User: The target is a serine/threonine protein kinase from Cystobacterineae, possibly just one domain of it: MRIIKRSLLCLCGALLLTTSFGCPATGAGRVALRPDGTPGPEECPEEALKAMRYLRLSVGDSALATLDVNQTDTSPITLYDGPVESMLDEDLGPLESPTRLYGRVWTGGSQVVIRYYAAHPPGGDKVPICAVARLAKGQLKKLPGSKPGMAILEFSVAGVYTVNEFR

The starting nanobody, numbered sequentially along its chain, is: QVQLQESGGGLVQAGGSLRLSCAASGTIDLIAITGWYRQAPGKEREFVAAIKWDGGSNYADSVKGRFTISRDNAKNTVYLQMNSLKPEDTAVYYCAVLVVPRANFEISSYWGQGTQVTVSS

Computed backbone of the complex, before any changes:
Amino acid sequence: MRIIKRSLLCLCGALLLTTSFGCPATGAGRVALRPDGTPGPEECPEEALKAMRYLRLSVGDSALATLDVNQTDTSPITLYDGPVESMLDEDLGPLESPTRLYGRVWTGGSQVVIRYYAAHPPGGDKVPICAVARLAKGQLKKLPGSKPGMAILEFSVAGVYTVNEFR
Amino acid sequence: QVQLQESGGGLVQAGGSLRLSCAASGTIDLIAITGWYRQAPGKEREFVAAIKWDGGSNYADSVKGRFTISRDNAKNTVYLQMNSLKPEDTAVYYCAVLVVPRANFEISSYWGQGTQVTVSS
């Protein structure tokens, strides 16, 4: 069994009560948005890069994942801006299924963006990672009925890819 | 390309049982989800049941406890066992699959032509 620990790395100068990648003192998960409502570039933290190298989790490793562990029904699903917990349906490199992925959803653009910052294998510690959800053609497309802050997606599953930066 | 062969529909008395089959053929890397949907006359298509690659299954509330979805990976076939059928279950039943090429995760959906299920009172 591989040991993985999620690190909430919002170094806001307060009591380390919450953390998120790249978050200054004003809140967890903050990333500058592009004019189209998608999140702008974000560096993968050095701690995550080191953890992924140690585990031999390589950039470009991919696996099928269920996008929202809290929705047991299948398609369509609804995702909201903010935190999301996904679940690996396959092994992602050394991360065995069923590993939980902790991430954030952005619904403001024409497509949904999901970035993952930590993985939590069963029986292990959380591990910092950097990964993204995507379908081919880059498409987590929103269905009719989507609203600001909320997106209806056709599929409850997507590919998850390890990355070394968020573009 | 993926092709779906549905079978097992028909006419049955209320309280009876049917087993639907959905056999997939063609070039298939990974079937992420196989689902059954149904459409009654004058109504929108609704979800019935699905089975994921990892074996997890989900059901619509209206069929929980009566319907069971299962998979035979050697045959690329998914079954829907329908027990305790009610007149309200009368519909055309469609199989759908989500196929995932492992190289790029370009999910494609494929639909069967549908099979009629009629439950008489």

Advisor: All structures and outcomes here come from computation, not from experiment.

User: The first step is D54L/N58D/N104L. In CDR2, Asp54 sits near the target's like-charged Asp89, and Asn58 touches its Thr72 and Asp73. In CDR3, Asn104 makes a backbone hydrogen bond to target Tyr161. What happens?

Advisor: The modelled interface deteriorates sharply, so the starting design remains the parent. No reliable pose emerges. Asp58 may be repelled by target Asp73, though any of the three replacements could be responsible.

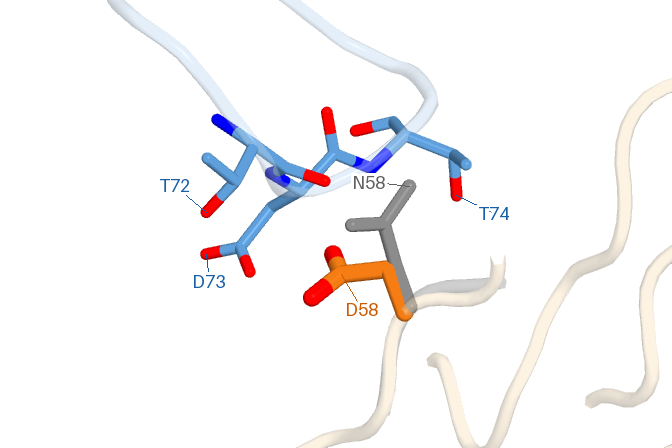
N58D overlaid on the parent's pose near target Thr72, Asp73 and Thr74, with the old side chain gray, the new one orange and target residues blue. Throughout, dashed lines are the polar contacts of just the one model drawn; only those that persist from model to model count as bonds in the text.

User: What about S109D, at a CDR3 serine with no steady target contact?

Advisor: It ranks lower and is dropped. The binding mode becomes uncertain, and the contacts don't explain why.

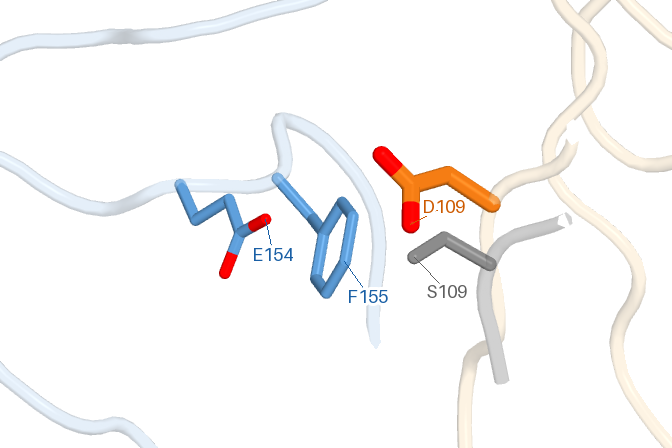
S109D with target Glu154 and Phe155.

User: And A50H/N58Y/N104Y? Ala50 in CDR2 rests on target Thr74, and both asparagines have their original contacts.

Advisor: This is expected to reduce affinity, so the parent stays. The nanobody cannot be placed with confidence; three larger rings may crowd the interface.

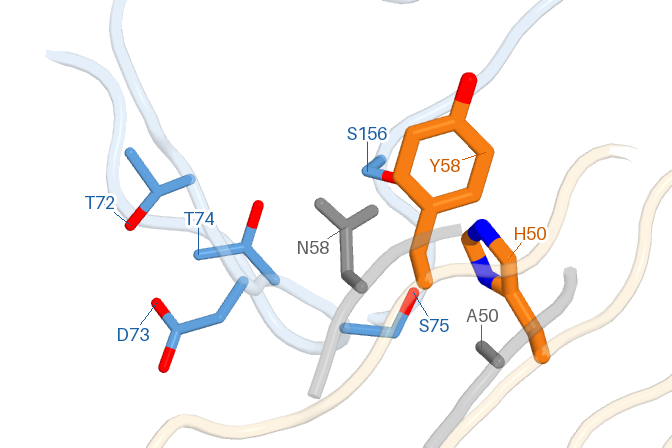
N58Y and A50H near target Thr72, Asp73 and Thr74.

User: I33V shortens a CDR1 residue lying against target Val157. How does it fare?

Advisor: The modelled interface improves, making this the parent. The pose shifts, and Val33 meets target Thr74 and Phe155. Framework Tyr37 hydrogen-bonds to target Ser75 and the Glu154 backbone, while Lys52 loses its bond to target Thr66. The gain probably reflects this repositioning more than valine itself.

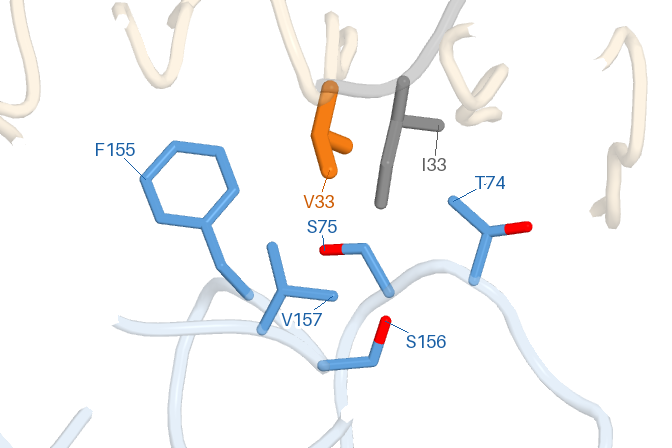
I33V with target Thr74, Phe155 and Val157.

User: Next is A96V/L98F/I107V, in CDR3. Ala96 grazes target Glu154 and Phe155, Leu98 contacts target Leu135, Phe155 and Val157, and Ile107 contacts target Leu64, Leu135 and Gly159.

Advisor: It ranks far lower and is discarded. No dependable pose is found. All three stay hydrophobic, which suggests that shape matters on this patch.

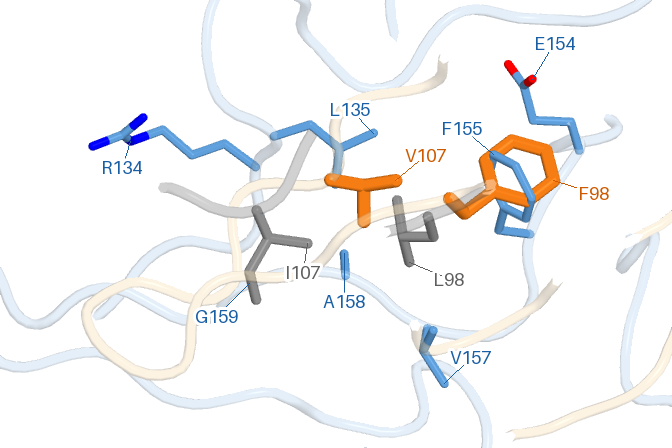
I107V and L98F overlaid on the parent's pose by target Leu135, Phe155 and Val157.

User: What of V33I/P101R/A103E? Val33 touches target Thr74 and Phe155; the two CDR3 residues make no lasting contact.

Advisor: The step is expected to enhance affinity and is carried forward. The pose shifts again: Ile33 contacts target Thr74 and Val157, Tyr37 switches its bonding to Thr74, and Lys52 regains target Thr66 and forms a salt bridge with target Asp89. Since Ile33 merely restores the original, Arg101 and Glu103 probably help. Neither holds a contact, so they may act through loop shape.

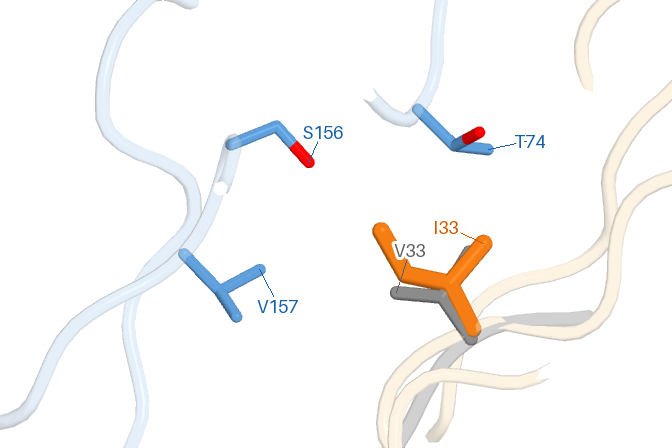
V33I by target Thr74 and Val157, with the old binder overlaid on the new pose.

User: Now A32P/D54G/I107P. Ala32 in CDR1 rests on target Leu64, Asp54 on target Asp89, and Ile107 on target Leu135, Phe155 and Val157.

Advisor: The modelled interface deteriorates, and the parent is kept. Pro32 adds target Val157 and Gly54 removes a repulsion, but Pro107 touches only target Ala136 and Phe155. Lys52 also loses its Thr66 and Asp89 partners. The losses apparently outweigh the gains.

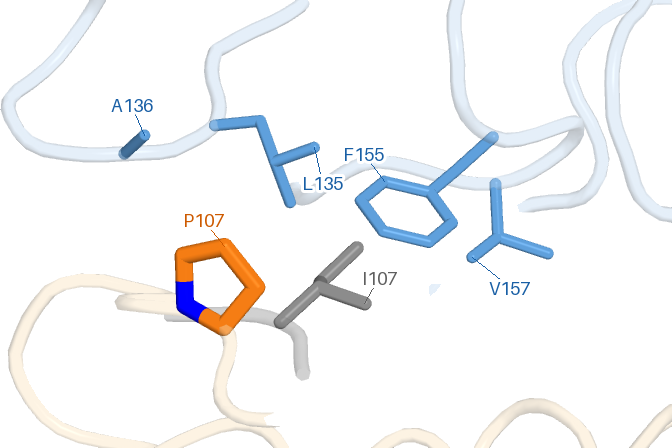
I107P with target Leu135, Ala136, Phe155 and Val157.

User: How about N104T/F105S/I107K? Asn104 now bonds backbone to backbone with target Ala136, Phe105 covers target Ser62, Ala63, Leu64, Gly159 and Tyr161, and Ile107 sits as before.

Advisor: A large drop in affinity is predicted, so it is set aside. The pose is unresolved. Putting a small polar residue and a charged one on largely nonpolar surface probably removes important packing.

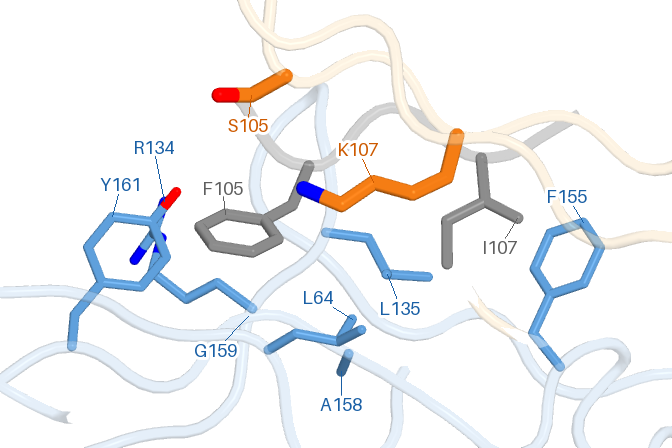
F105S and I107K overlaid on the parent's pose near target Leu64, Leu135, Phe155 and Tyr161.

User: And A32W/F105Y/S109Y? Ala32 touches target Leu64, Phe105 occupies that same patch, and Ser109 brushes target Phe155.

Advisor: This ranks much lower, leaving the parent in place. Yet Trp32 reaches target Asp89 and Val157, Tyr105 hydrogen-bonds to target Ser62 and Ala63, and Tyr109 to target Ser75. Ile33 loses target Val157 and Tyr37 its bond to target Thr74, so the added bulk may disturb the existing fit.

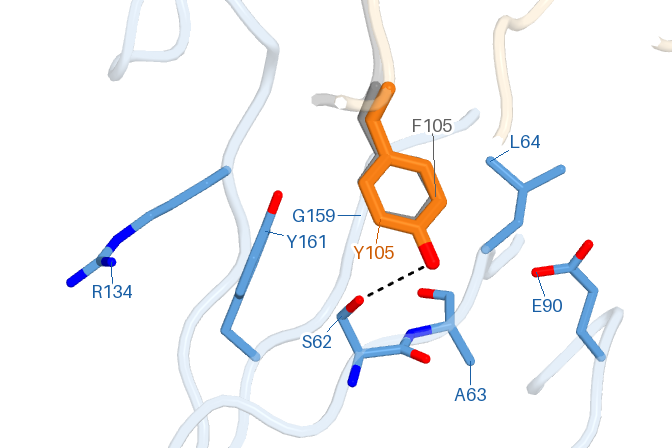
F105Y with target Ser62, Ala63, Leu64 and Tyr161.

User: Then W53I/R101P/F105L. Trp53 in CDR2 skims target Leu64, Asp89 and Glu90, Arg101 has no steady partner, and Phe105 spans target Ser62 to Tyr161.

Advisor: The modelled interface deteriorates greatly, and nothing is kept. No convincing pose remains. Leucine may fill the phenylalanine's site poorly, but its effect isn't isolated.

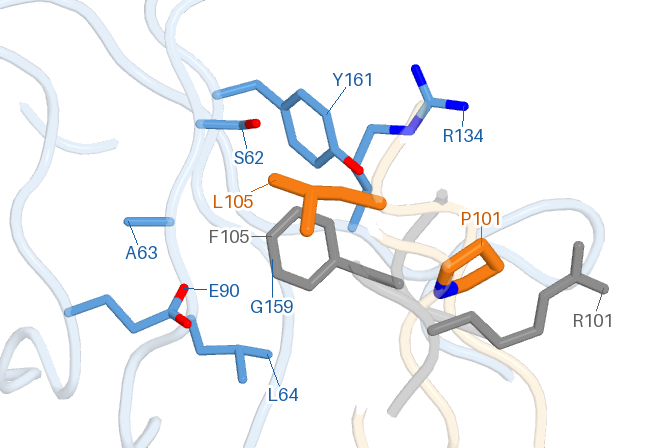
F105L and R101P near target Ser62, Leu64, Glu90 and Tyr161.

User: What does A32I/K52H/E106V do? Ala32 contacts target Leu64, Lys52 bonds to target Thr66 and Asp89, and Glu106 in CDR3 lies against target Ala136.

Advisor: It is expected to reduce affinity markedly and is rejected. The placement is unreliable. Histidine, shorter and mostly neutral, probably cannot reproduce lysine's bonds, and Ile32 may crowd Leu64.

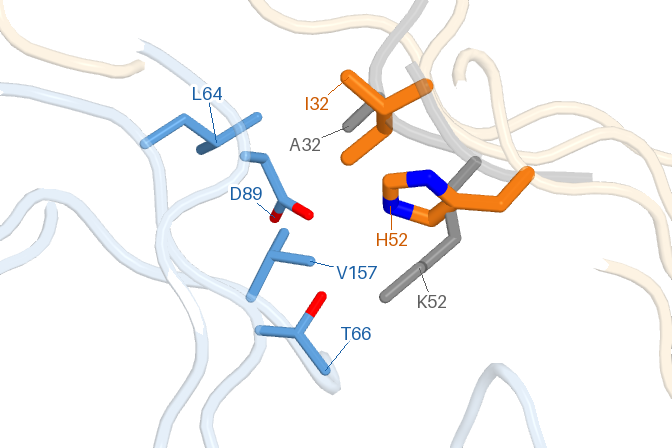
K52H and A32I with target Leu64, Thr66 and Asp89.

User: And L30A alone? This CDR1 leucine only brushes target Leu64 and Glu90.

Advisor: The variant ranks lower, so the parent stands. Ala30 has no stable contact, and Ile31 and Trp53 take over from Ala32 against target Leu64. The leucine may help position its neighbours.

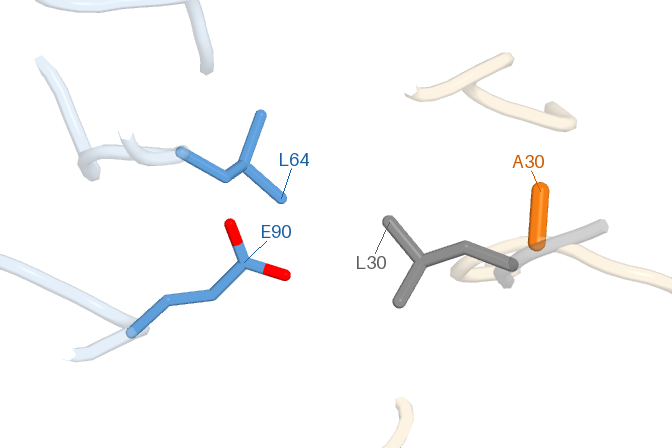
L30A with target Leu64 and Glu90.

User: Next, D54N/V99L/N104V. Asp54 presses against target Asp89, Val99 in CDR3 has no steady contact, and Asn104 shares a backbone bond with target Ala136.

Advisor: The modelled interface improves, and this becomes the parent. Asn54 hydrogen-bonds to Asp89, while Leu99 holds no contact and Val104 only grazes the target. Turning repulsion into a hydrogen bond is the likeliest reason, though the three changed together.

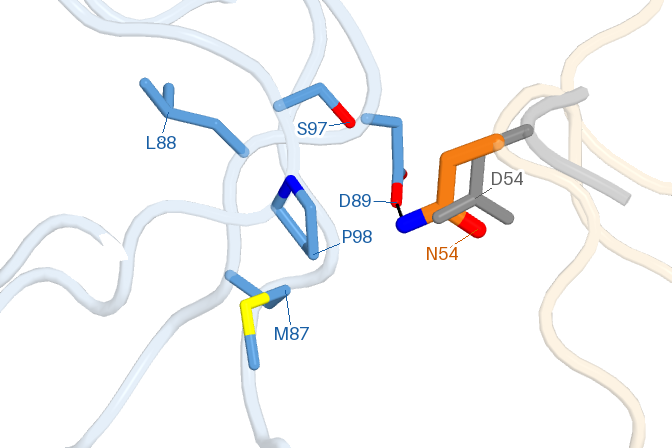
D54N with target Asp89, Ser97 and Pro98.

User: What about L30A/W53I/G56I? Leu30 now contacts target Glu90, Trp53 skims target Leu64, Asp89 and Glu90, and Gly56 in CDR2 has no regular partner.

Advisor: It ranks higher and is the new parent. Ile53 settles against Asp89 and Glu90, Ile56 reaches target Pro98, and Ala30 loses contact. L30A ranked lower alone on an earlier parent, so the added CDR2 packing probably supplies the gain.

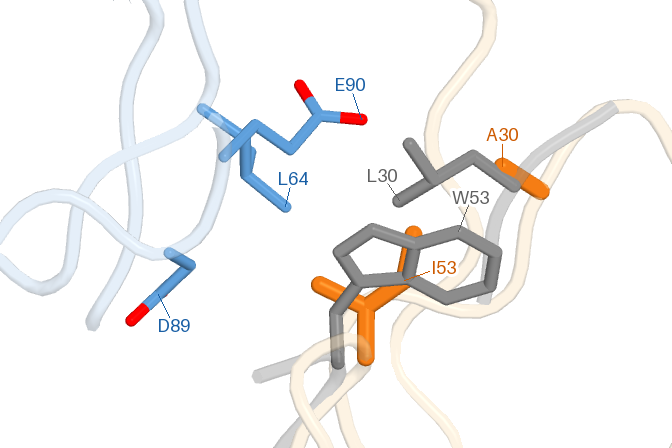
W53I and L30A with target Leu64, Asp89 and Glu90.

User: Now I53L/N54D/F105R. Ile53 lies on target Asp89 and Glu90, Asn54 touches Asp89 and bonds to target Ser97, and Phe105 keeps its patch around target Leu64.

Advisor: Predicted affinity falls steeply, so the parent is retained. In a different pose, Leu53 and Asp54 lose contact and Arg105 only skims the target. Restoring an acid near Asp89 and losing the aromatic ring could both contribute.

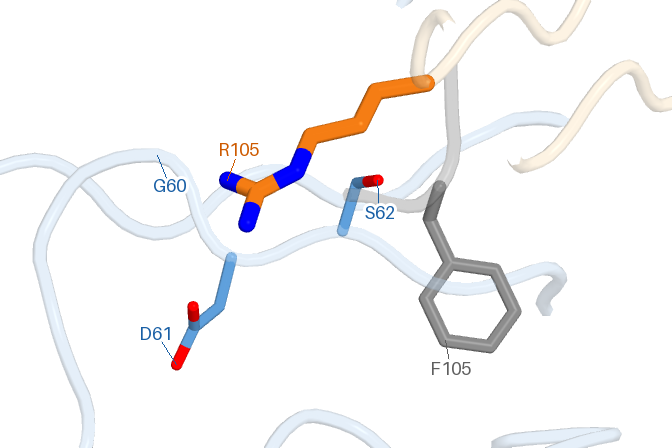
F105R by target Gly60, Asp61 and Ser62, with the old binder overlaid on the new pose.

User: And N54K/R102H/S109F? Asn54 contacts target Asp89 and Ser97, Arg102 in CDR3 forms a salt bridge with target Glu90, and Ser109 grazes target Phe155.

Advisor: The modelled interface deteriorates, and the step is not adopted. Lys54 pairs with target Asp91 instead, His102 hydrogen-bonds to Glu90, and Phe109 makes only glancing contact. Ala32 also leaves target Leu64. The new salt bridge apparently fails to offset the losses.

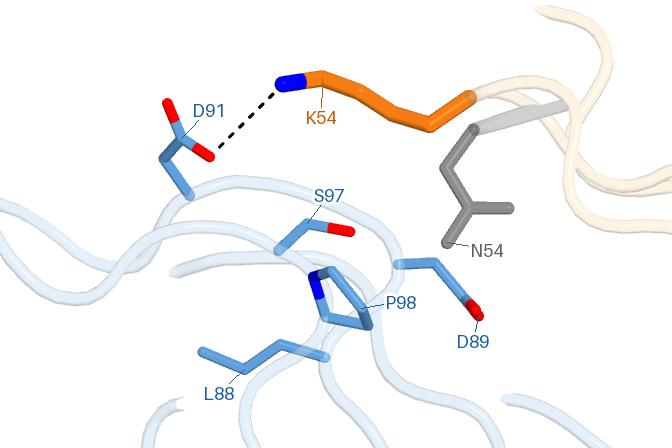
N54K with target Asp89, Asp91 and Ser97.

User: Which design is best overall, and what does this target want?

Advisor: The best carries L30A/W53I/D54N/G56I/V99L/P101R/A103E/N104V and ranks far above the start, with a confidently predicted interface: QVQLQESGGGLVQAGGSLRLSCAASGTIDAIAITGWYRQAPGKEREFVAAIKINGISNYADSVKGRFTISRDNAKNTVYLQMNSLKPEDTAVYYCAVLLVRREVFEISSYWGQGTQVTVSS

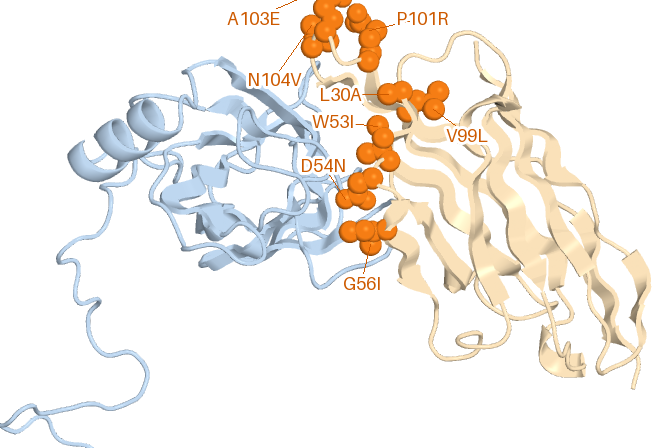
The final complex, with the target pale blue, the binder pale orange and side chains differing from the start as orange spheres.

The predictions favor a hydrophobic core: Phe105 over target Ser62, Ala63, Leu64, Gly159 and Tyr161, with Ile107, Leu98 and Ile33 on the patch formed by target Leu135, Phe155, Val157 and Thr74. Every step replacing Phe105 or Ile107 ranks lower, although each includes other replacements.

Around that core, they favor a small Ala32 against target Leu64, hydrogen bonds from Tyr37 to target Thr74 and from Lys52 to target Thr66, and a positive Arg102 facing target Glu90. Along the target's Asp89 to Pro98 loop, they favor neutral, polar Asn54 flanked by nonpolar Ile53 and Ile56.

They argue against acidic residues at binder positions 54 and 109, and possibly 58, and against bulky replacements that add contacts while disturbing existing ones.